# Nanobody design against a bacterial bAvd-like domain-containing protein

The target is a bAvd-like domain-containing protein from bacteria.

Target sequence: MIKRWRLSLGTSIEKSILTLLEQIIMAKNAPKPMKAAFLLKASGTLEVLILKIRLLLEKKLVNETRVFQLQSQTQEIGRMLGGWLKSSQSQ

Starting nanobody, numbered sequentially along the chain: QVQLQESGGGLVQAGGSLRLSCKASGILVSTVNTTWYRQAPGKERELVALITRYGLANTVDSVKGRFTISRDNVQNTVYLEMNNLKPEDTAVYYCNALRIRTLDDYWGQGTQVTVSS

Structure prediction before any mutation:
Amino acid sequence: MIKRWRLSLGTSIEKSILTLLEQIIMAKNAPKPMKAAFLLKASGTLEVLILKIRLLLEKKLVNETRVFQLQSQTQEIGRMLGGWLKSSQSQ
Amino acid sequence: QVQLQESGGGLVQAGGSLRLSCKASGILVSTVNTTWYRQAPGKERELVALITRYGLANTVDSVKGRFTISRDNVQNTVYLEMNNLKPEDTAVYYCNALRIRTLDDYWGQGTQVTVSS
């Protein structure tokens, strides 16, 4: 049961990471006035990813050290996307 | 409008304790992820503790068991309790509030923590 949960939740997390990457690439390639739409889609994907990371800890599939590393990465991504959004909306 | 005000830093002997506070105004700490970063002179800023809007608290391994992050929604304040302080904990400590849904983030001004040997 734990191995099966790890595989299915792990696959779901990997899918969210790939979706996030796709949205970042779309924002990179989009004209400046359209970048915000992709960045805000990315913020939604990031929120889902954060909830899935919480599930990893709740199901005891990874230890607190690994969860901290994942949480840290999502925080840094969120700050980066926020800076990018501000830049895309200002002169 | 949104402000984070850090306090509680200072000079302390090795083995001592400090409690840092990050008081928010213009935003509720219950609606954001709050993180504590530290930056020692000549080093990159590092994340040492976080608490999610859902209340899940965690710390980096190097301070595990010594530092505790907590949140008081009534006082609208996030705390970093630092025990058994070591000279390597010397740094400027910053709090950051990040609302993921809107990608807004806010920083405090930083508070100096100095641990003498």
């Amino acid at each position: 049961m734990i191995k099966r949960w790890r595989l299915s939740l792990g696959t779901s997390i990997e899918k969210s990471i790939l979706t996030l990457l796709e949205q970042i690439i779309m924002a990179k390639n989009a004209p400046k006035p359209m970048k915000a739409a992709f960045l805000l889609k990315a913020s939604g994907t990031l929120e889902v990813l954060i909830l899935k990371i919480r599930l990893l800890l709740e199901k005891k599939l990874v230890n607190e050290t690994r969860v901290f590393q994942l949480q840290s990465q999502t925080q840094e991504i969120g700050r980066m996307l926020g800076g990018w959004l501000k830049s895309s909306q200002s002169q | 409008q949104v402000q984070l005000q850090e306090s509680g830093g200072g000079l302390v002997q090795a083995g001592g304790s400090l409690r840092l506070s990050c008081k928010a105004s213009g935003i509720l700490v219950s609606t954001v992820n709050t993180t504590w970063y530290r930056q020692a002179p000549g080093k990159e800023r590092e994340l040492v503790a976080l608490i999610t809007r859902y209340g899940l608290a965690n710390t980096v391994d190097s301070v595990k068991g010594r530092f505790t992050i907590s949140r008081d929604n009534v006082q609208n304040t996030v705390y970093l309790e630092m025990n058994n302080l070591k000279p390597e904990d010397t740094a400027v400590y910053y709090c950051n509030a990040l609302r993921i849904r809107t990608l807004d983030d806010y920083w405090g001004q930083g508070t100096q923590v100095t641990v003498s040997s």

All structures and effects on binding described here are computed predictions, not laboratory measurements.

## Round 1: Asn58 to Ala

Mutating the binder's Asn58 to Ala is expected to hurt greatly relative to the starting design, which remains the incumbent, or best so far. This CDR2 asparagine hydrogen-bonds to the target's Gln71 and Glu64 backbone while resting against Phe68. Alanine can make neither side-chain bond, which probably explains why no reliable complex is predicted.

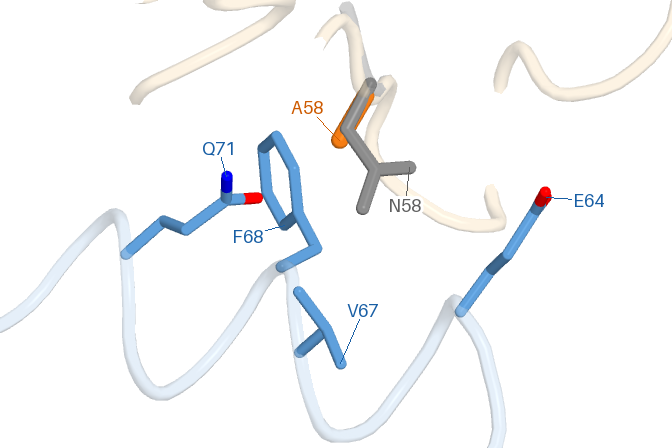
Asn58 to Ala overlaid on the earlier pose near target Glu64, Phe68 and Gln71, with the old side chain gray, the new one orange and target residues blue. Throughout, dashed lines are the polar contacts of just the one model drawn; only those that persist from model to model count as bonds in the text.

## Round 2: Asn33 to Asp, Asp104 to Arg

Changing Asn33 to Asp in CDR1 and Asp104 to Arg in CDR3 gives a design far inferior by the score. The binder's Asn33 lies against the target's Gln75 and hydrogen-bonds to it, whereas Asp104 has no consistent partner. Aspartate gives up the amide's hydrogen-bond donor, and arginine reverses a charge. Either could account for the uncertain placement of this variant.

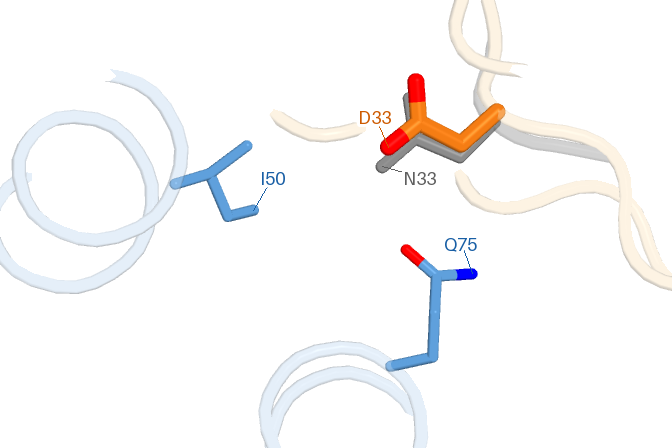
Asn33 to Asp overlaid on the earlier pose, beside target Ile50 and Gln75.

## Round 3: Asn33 to Gln

On its own, Asn33 to Gln is expected to hurt badly. Glutamine retains the amide that bonds to the target's Gln75 but carries it one carbon farther out. No dependable pose emerges, suggesting that the extra length fits poorly in the starting interface.

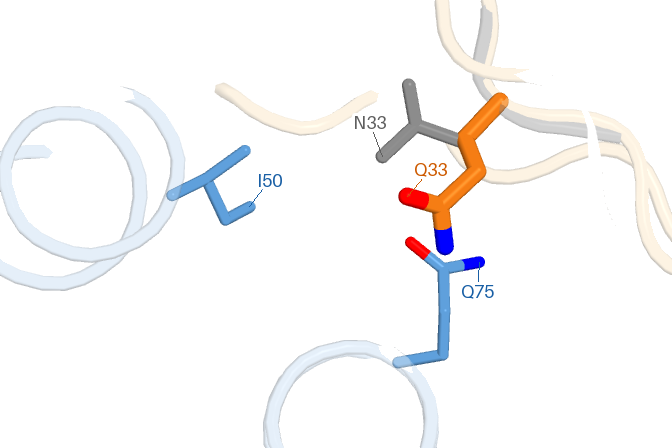
Asn33 to Gln overlaid on the earlier pose, beside target Ile50 and Gln75.

## Round 4: Leu103 to Thr

With Leu103 mutated to Thr, the binder is inferior by the score, and by a wide margin. This CDR3 leucine nestles among the target's Ser43, Gly78, Leu81, Gly82 and Leu85. Glycines leave room on a helix surface for a partner's side chain, and the shorter, more polar threonine probably fills that space poorly. The variant has no convincing binding mode.

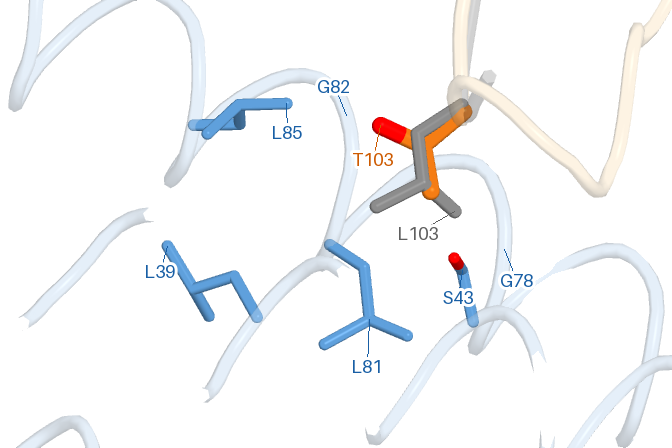
Leu103 to Thr among target Leu39, Ser43, Gly78, Leu81, Gly82 and Leu85.

## Round 5: Asn58 to His

Replacing Asn58 with His is expected to hurt severely. Histidine can donate and accept hydrogen bonds, but its bulkier ring may be unable to meet both the target's Glu64 backbone and Gln71 while fitting beside Phe68. As with alanine, the complex cannot be modelled with confidence.

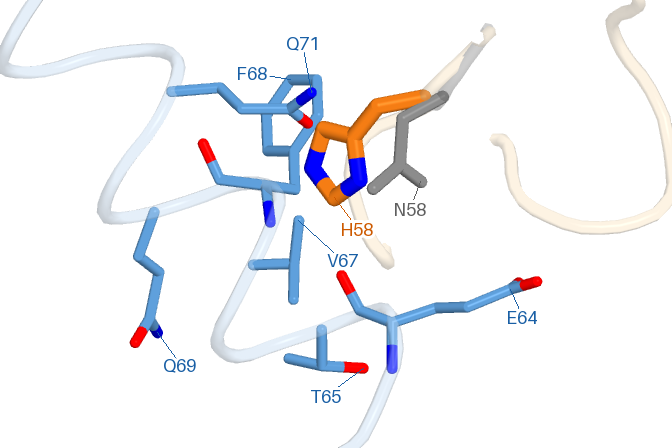
Asn58 to His overlaid on the earlier pose, near target Glu64, Phe68 and Gln71.

## Round 6: Arg53 to Met, Ile100 to Leu

Together, Arg53 to Met and Ile100 to Leu are expected to help, and this design becomes the incumbent. In CDR2, Arg53 only grazes the target's Glu47, whereas methionine packs against it. In CDR3, Ile100 contacts the target's Leu46, Glu47 and Ile50; leucine keeps the Glu47 contact and hydrogen-bonds through its backbone to Ser43.

Elsewhere, the binder's Thr52 now meets the target's Ile50. Target Gln75 changes partners, gaining a hydrogen bond from binder Thr35 and packing from Leu47 while losing its bond and packing with Asn33 and its contact with Leu98. The benefit may come from this resettling, and neither mutation can take sole credit.

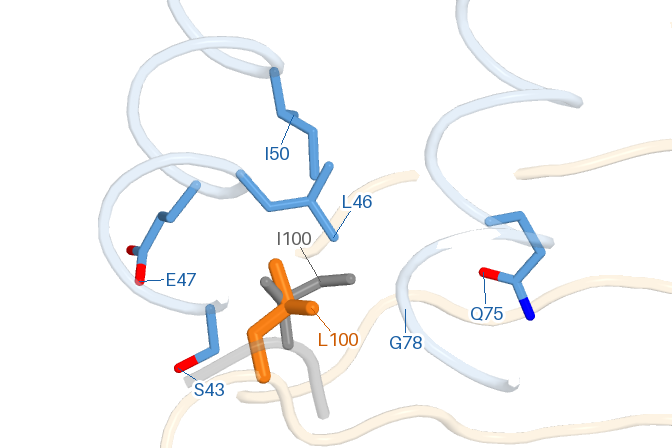
Ile100 to Leu near target Ser43, Leu46, Glu47 and Ile50.

## Round 7: Thr59 to Ser, Leu100 to Glu

The combination of Thr59 to Ser and Leu100 to Glu is far inferior to the new incumbent by the score. The binder's Thr59, in CDR2, only brushes the target's Phe68. Glutamate at 100 would put a negative charge where leucine lies against the target's Glu47. Repulsion is a plausible reason that no pose is well defined, although the serine may contribute.

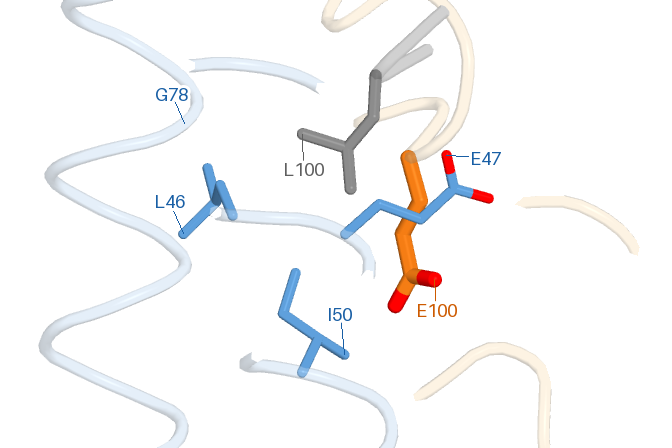
Leu100 to Glu near target Leu46, Glu47, Ile50 and Gly78.

## Round 8: Asn33 to Gln

Made on the incumbent from round 6, Asn33 to Gln is superior by the score and is carried forward. In this background the binder's Asn33 hardly reaches the target's Ile50 and Gln75, and glutamine restores a hydrogen bond to Gln75. The binder's Met53 and Tyr54 also gain contact with Ile50, and Leu98 returns to Gln75, while binder Leu50 leaves target Phe68.

The same mutation is strongly disfavored in round 3. The intervening mutations appear to have opened a gap that the longer amide can span, so a rejected substitution can deserve another try once its surroundings change.

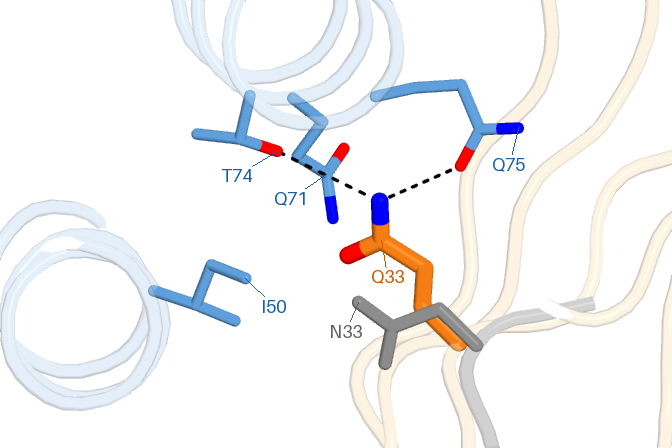
Asn33 to Gln near target Ile50, Gln71, Thr74 and Gln75.

## Round 9: Tyr54 to Gly

Tyr54 to Gly is expected to hurt a great deal. This CDR2 tyrosine spreads over the target's Glu47, Ile50 and Leu51 and hydrogen-bonds to the Glu47 backbone, while its own backbone bonds to target Arg54. Glycine removes the ring and loosens the loop, and either loss could explain why the binder finds no clear position.

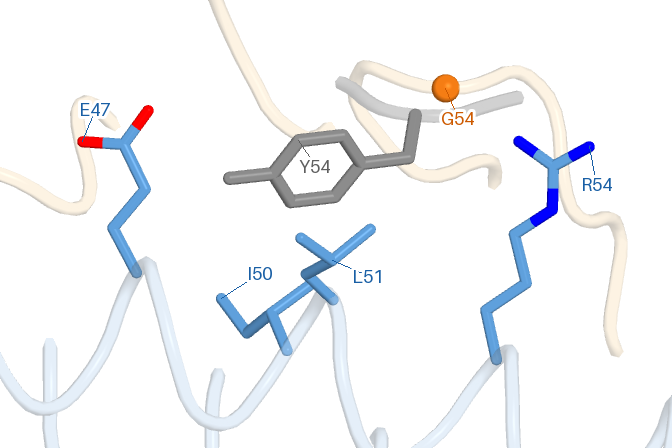
Tyr54 to Gly overlaid on the earlier pose, near target Glu47, Ile50, Leu51 and Arg54.

## Round 10: Leu98 to Val

Shortening Leu98 to Val leaves the design much inferior by the score. From CDR3, the leucine reaches the target's Gln75 and Gly78. Valine is also hydrophobic, but it branches closer to the backbone and may fall short of that helix. Its complex is too uncertain to read contacts from.

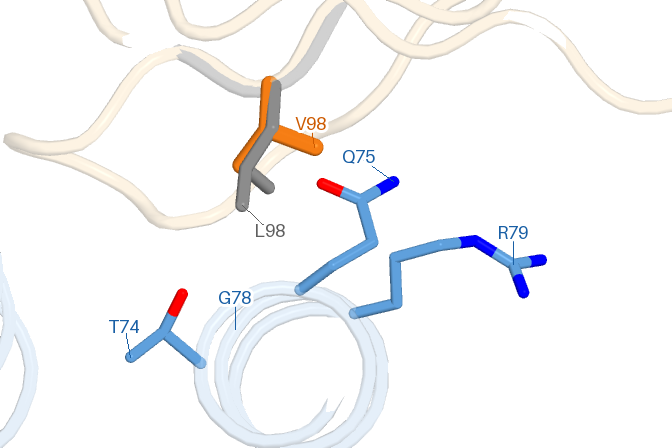
Leu98 to Val overlaid on the earlier pose, near target Thr74, Gln75, Gly78 and Arg79.

## Round 11: Asn58 to Thr

The mutation of Asn58 to Thr is expected to hurt heavily. A single hydroxyl on a short branch is unlikely to bridge the target's Glu64 backbone and Gln71 as the amide does. Threonine joins alanine and histidine in yielding no trustworthy pose, which suggests that this site needs asparagine's particular geometry as well as its polarity.

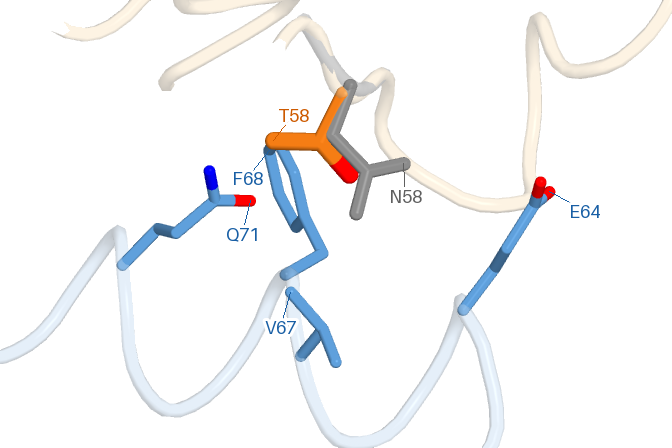
Asn58 to Thr overlaid on the earlier pose, near target Glu64, Phe68 and Gln71.

## Round 12: Leu56 to Met, Leu98 to Phe

Pairing Leu56 to Met with Leu98 to Phe is far inferior by the score. In the incumbent, CDR2 Leu56 rests on the target's Arg54 and Leu57, and Leu98 on Gln75 and Gly78. The variant docks differently: Met56 has no steady partner, and Phe98 lies against the target's Val62 and Arg66. The ring may be too large for the original site, but the two mutations cannot be separated.

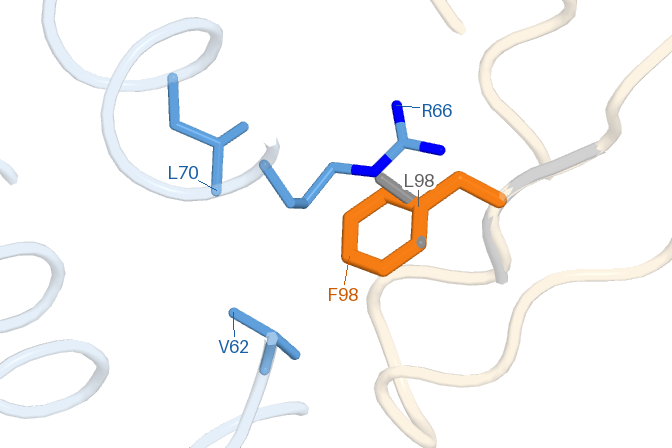
Leu98 to Phe with the old binder overlaid on the new pose, near target Val62, Arg66 and Leu70.

## Round 13: Met53 to Gln

Met53 to Gln is about level with the incumbent by the score, so methionine stays. The binder trades packing against the target's Ile50 for a hydrogen bond to Glu47. These interactions seem to be of similar worth, leaving room for either a nonpolar or a neutral polar side chain.

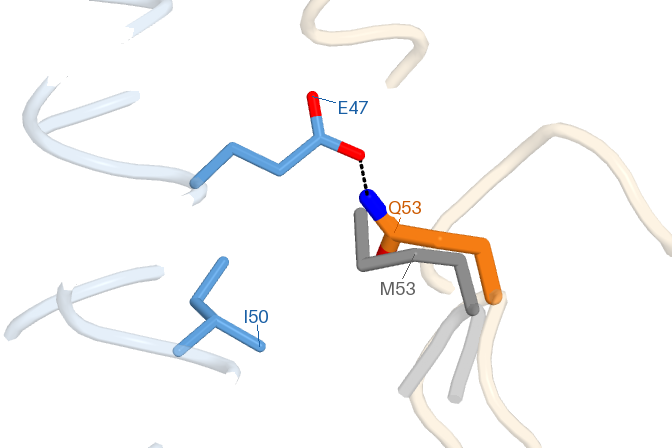
Met53 to Gln beside target Glu47 and Ile50.

## Round 14: Leu100 to Lys, Thr102 to Val

Introducing Leu100 to Lys and Thr102 to Val in CDR3 is expected to hurt sharply. The binder's Leu100 now sits against the target's Leu46 and Glu47, with its backbone bonded to Ser43, while Thr102 makes only glancing contact with Leu85. Lysine could in principle pair with Glu47, yet no credible complex forms. The site may prefer uncharged packing, though both charged substitutions at 100 come with a second mutation.

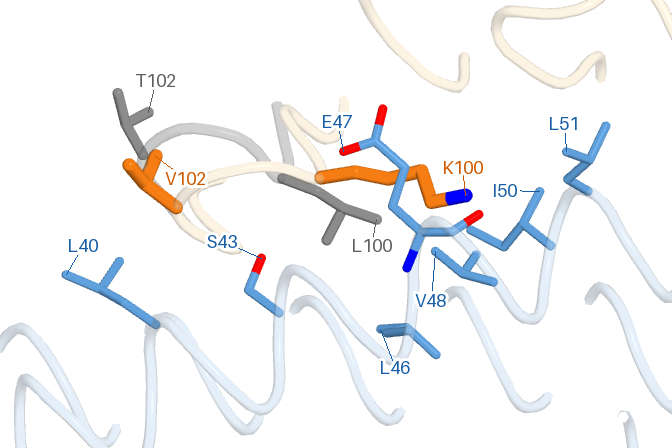
Leu100 to Lys and Thr102 to Val overlaid on the earlier pose, near target Ser43, Leu46, Glu47 and Ile50.

## Round 15: Leu103 to Asn

By the score, Leu103 to Asn is greatly inferior. The incumbent's leucine is surrounded by the target's Leu39, Leu40, Ser43, Leu81, Gly82 and Leu85. Asparagine has a similar outline, but its amide would find few partners among those leucines. As with threonine, the pose becomes unreliable, pointing to a need for hydrophobic bulk.

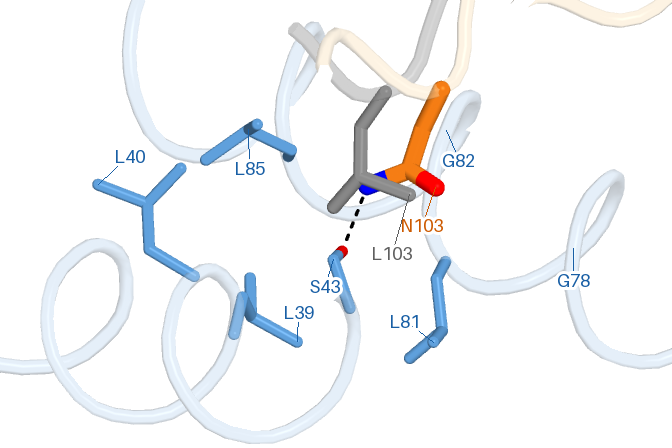
Leu103 to Asn among target Leu39, Leu40, Ser43, Leu81, Gly82 and Leu85.

## Round 16: Gln33 to Leu, Thr59 to Tyr

Mutating Gln33 to Leu along with Thr59 to Tyr is expected to hurt substantially. Leucine cannot keep the side-chain hydrogen bond to the target's Gln75, and tyrosine adds a large ring where threonine just skims the target's Phe68. The prediction settles on no clear arrangement, and the lost bond, crowding or both could be responsible.

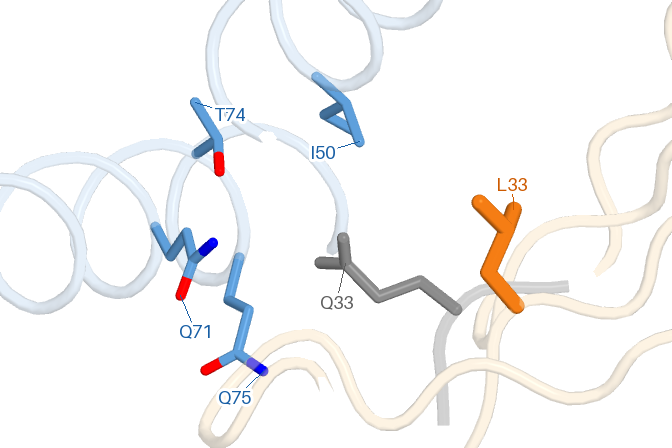
Gln33 to Leu near target Ile50, Gln71, Thr74 and Gln75.

## Round 17: Gln33 to Tyr, Thr102 to Asp

A binder carrying Gln33 to Tyr and Thr102 to Asp is far inferior by the score. Tyrosine's hydroxyl sits well beyond the reach of the amide that bonds to the target's Gln75. Aspartate places a charge where threonine lightly touches the target's Leu85. Both are plausible liabilities, and without a dependable pose the contacts cannot distinguish them.

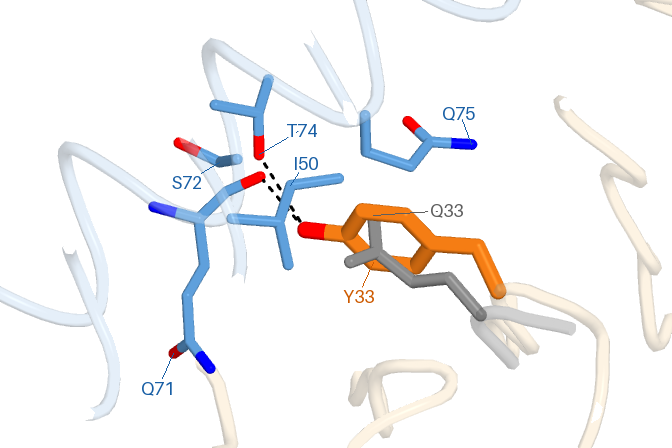
Gln33 to Tyr near target Ile50, Gln71, Ser72, Thr74 and Gln75.

## Round 18: Leu100 to Ile

Reverting Leu100 to Ile is expected to hurt greatly, even though isoleucine is the starting residue. Leucine packs against the target's Leu46 and Glu47 and holds a backbone bond to Ser43; with isoleucine, the binder's placement becomes uncertain. Branching next to the backbone may no longer suit the interface that includes binder Gln33 and Met53. This isolates a preference for leucine in the current background only.

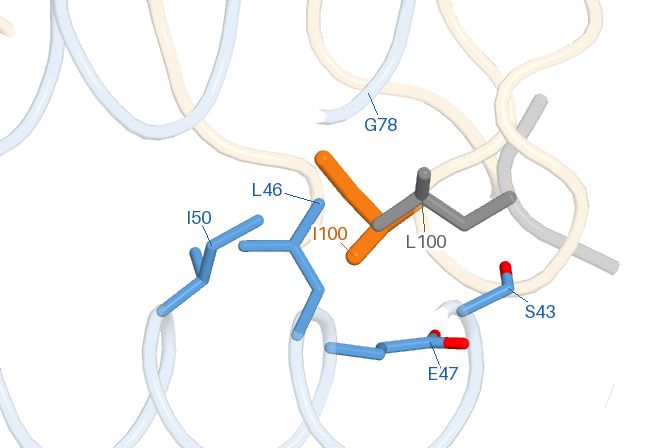
Leu100 to Ile overlaid on the earlier pose, near target Ser43, Leu46, Glu47 and Ile50.

## Round 19: Thr52 to Asp

Thr52 to Asp is expected to help, and the variant becomes the incumbent. At this CDR2 position, both threonine and aspartate pack against the target's Ile50. The contacts do not explain the gain.

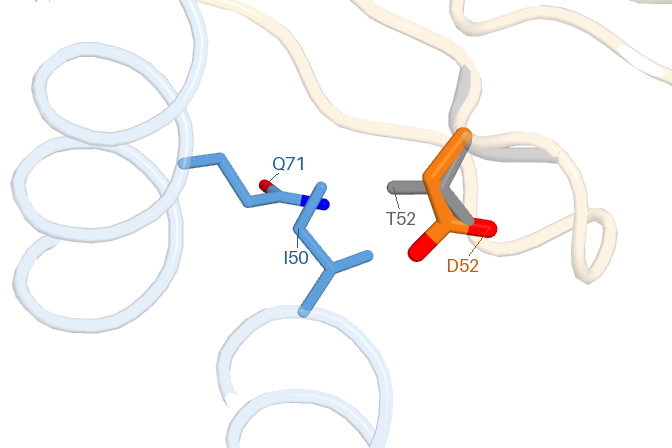
Thr52 to Asp beside target Ile50 and Gln71.

## The best design

The round 19 design is the best overall. It carries Asn33 to Gln, Thr52 to Asp, Arg53 to Met and Ile100 to Leu, is far superior to the start by the score, and has a confidently predicted interface.

Final sequence: QVQLQESGGGLVQAGGSLRLSCKASGILVSTVQTTWYRQAPGKERELVALIDMYGLANTVDSVKGRFTISRDNVQNTVYLEMNNLKPEDTAVYYCNALRLRTLDDYWGQGTQVTVSS

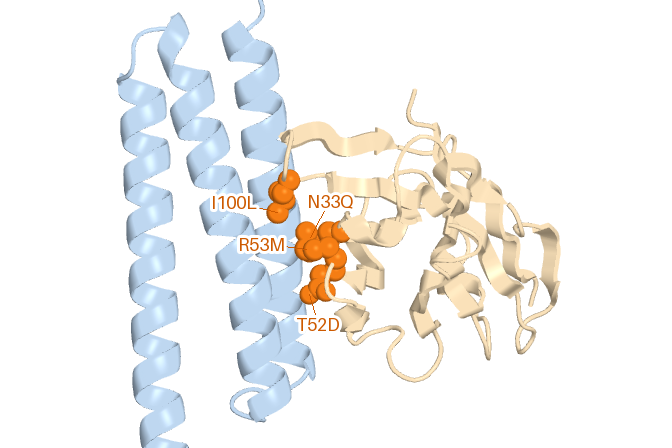
The final complex, with the target pale blue, the binder pale orange and side chains that differ from the start as orange spheres.

## What this target wants from a binder

The predictions favor leucines in CDR3 fitted against the target's helices. Binder Leu103 fills the patch around target Leu39, Leu40, Leu81, Gly82 and Leu85, Leu98 covers Gln75 and Gly78, and Leu100 lies against Leu46 and Glu47 with its backbone bonded to Ser43. In CDR2, they favor Tyr54 over the target's Glu47, Ile50 and Leu51, and Asn58 bridging Gln71 and the Glu64 backbone. Binder position 53 accepts methionine or glutamine, and 52 does better with aspartate than threonine.

Target Gln75 is the polar hub of the final model, hydrogen-bonding to binder Gln33, Thr35, Tyr37 and Asn96. The binder's Leu47 and Val60 cover target Phe68, and salt bridges join binder Lys64 to target Glu64 and binder Asp105 to target Arg79. Of these binder positions, only 33 is tested by mutation.

The predictions argue against replacing binder Asn58, stripping the ring from 54, shortening 98 or making 103 polar. Charge at 100, an aromatic ring at 98, and aspartate, leucine or tyrosine at 33 are also suspect, though seen only in paired mutations. Glutamine at 33 and leucine at 100 are best kept together with Met53, since glutamine is disfavored in the starting background and isoleucine in the later one.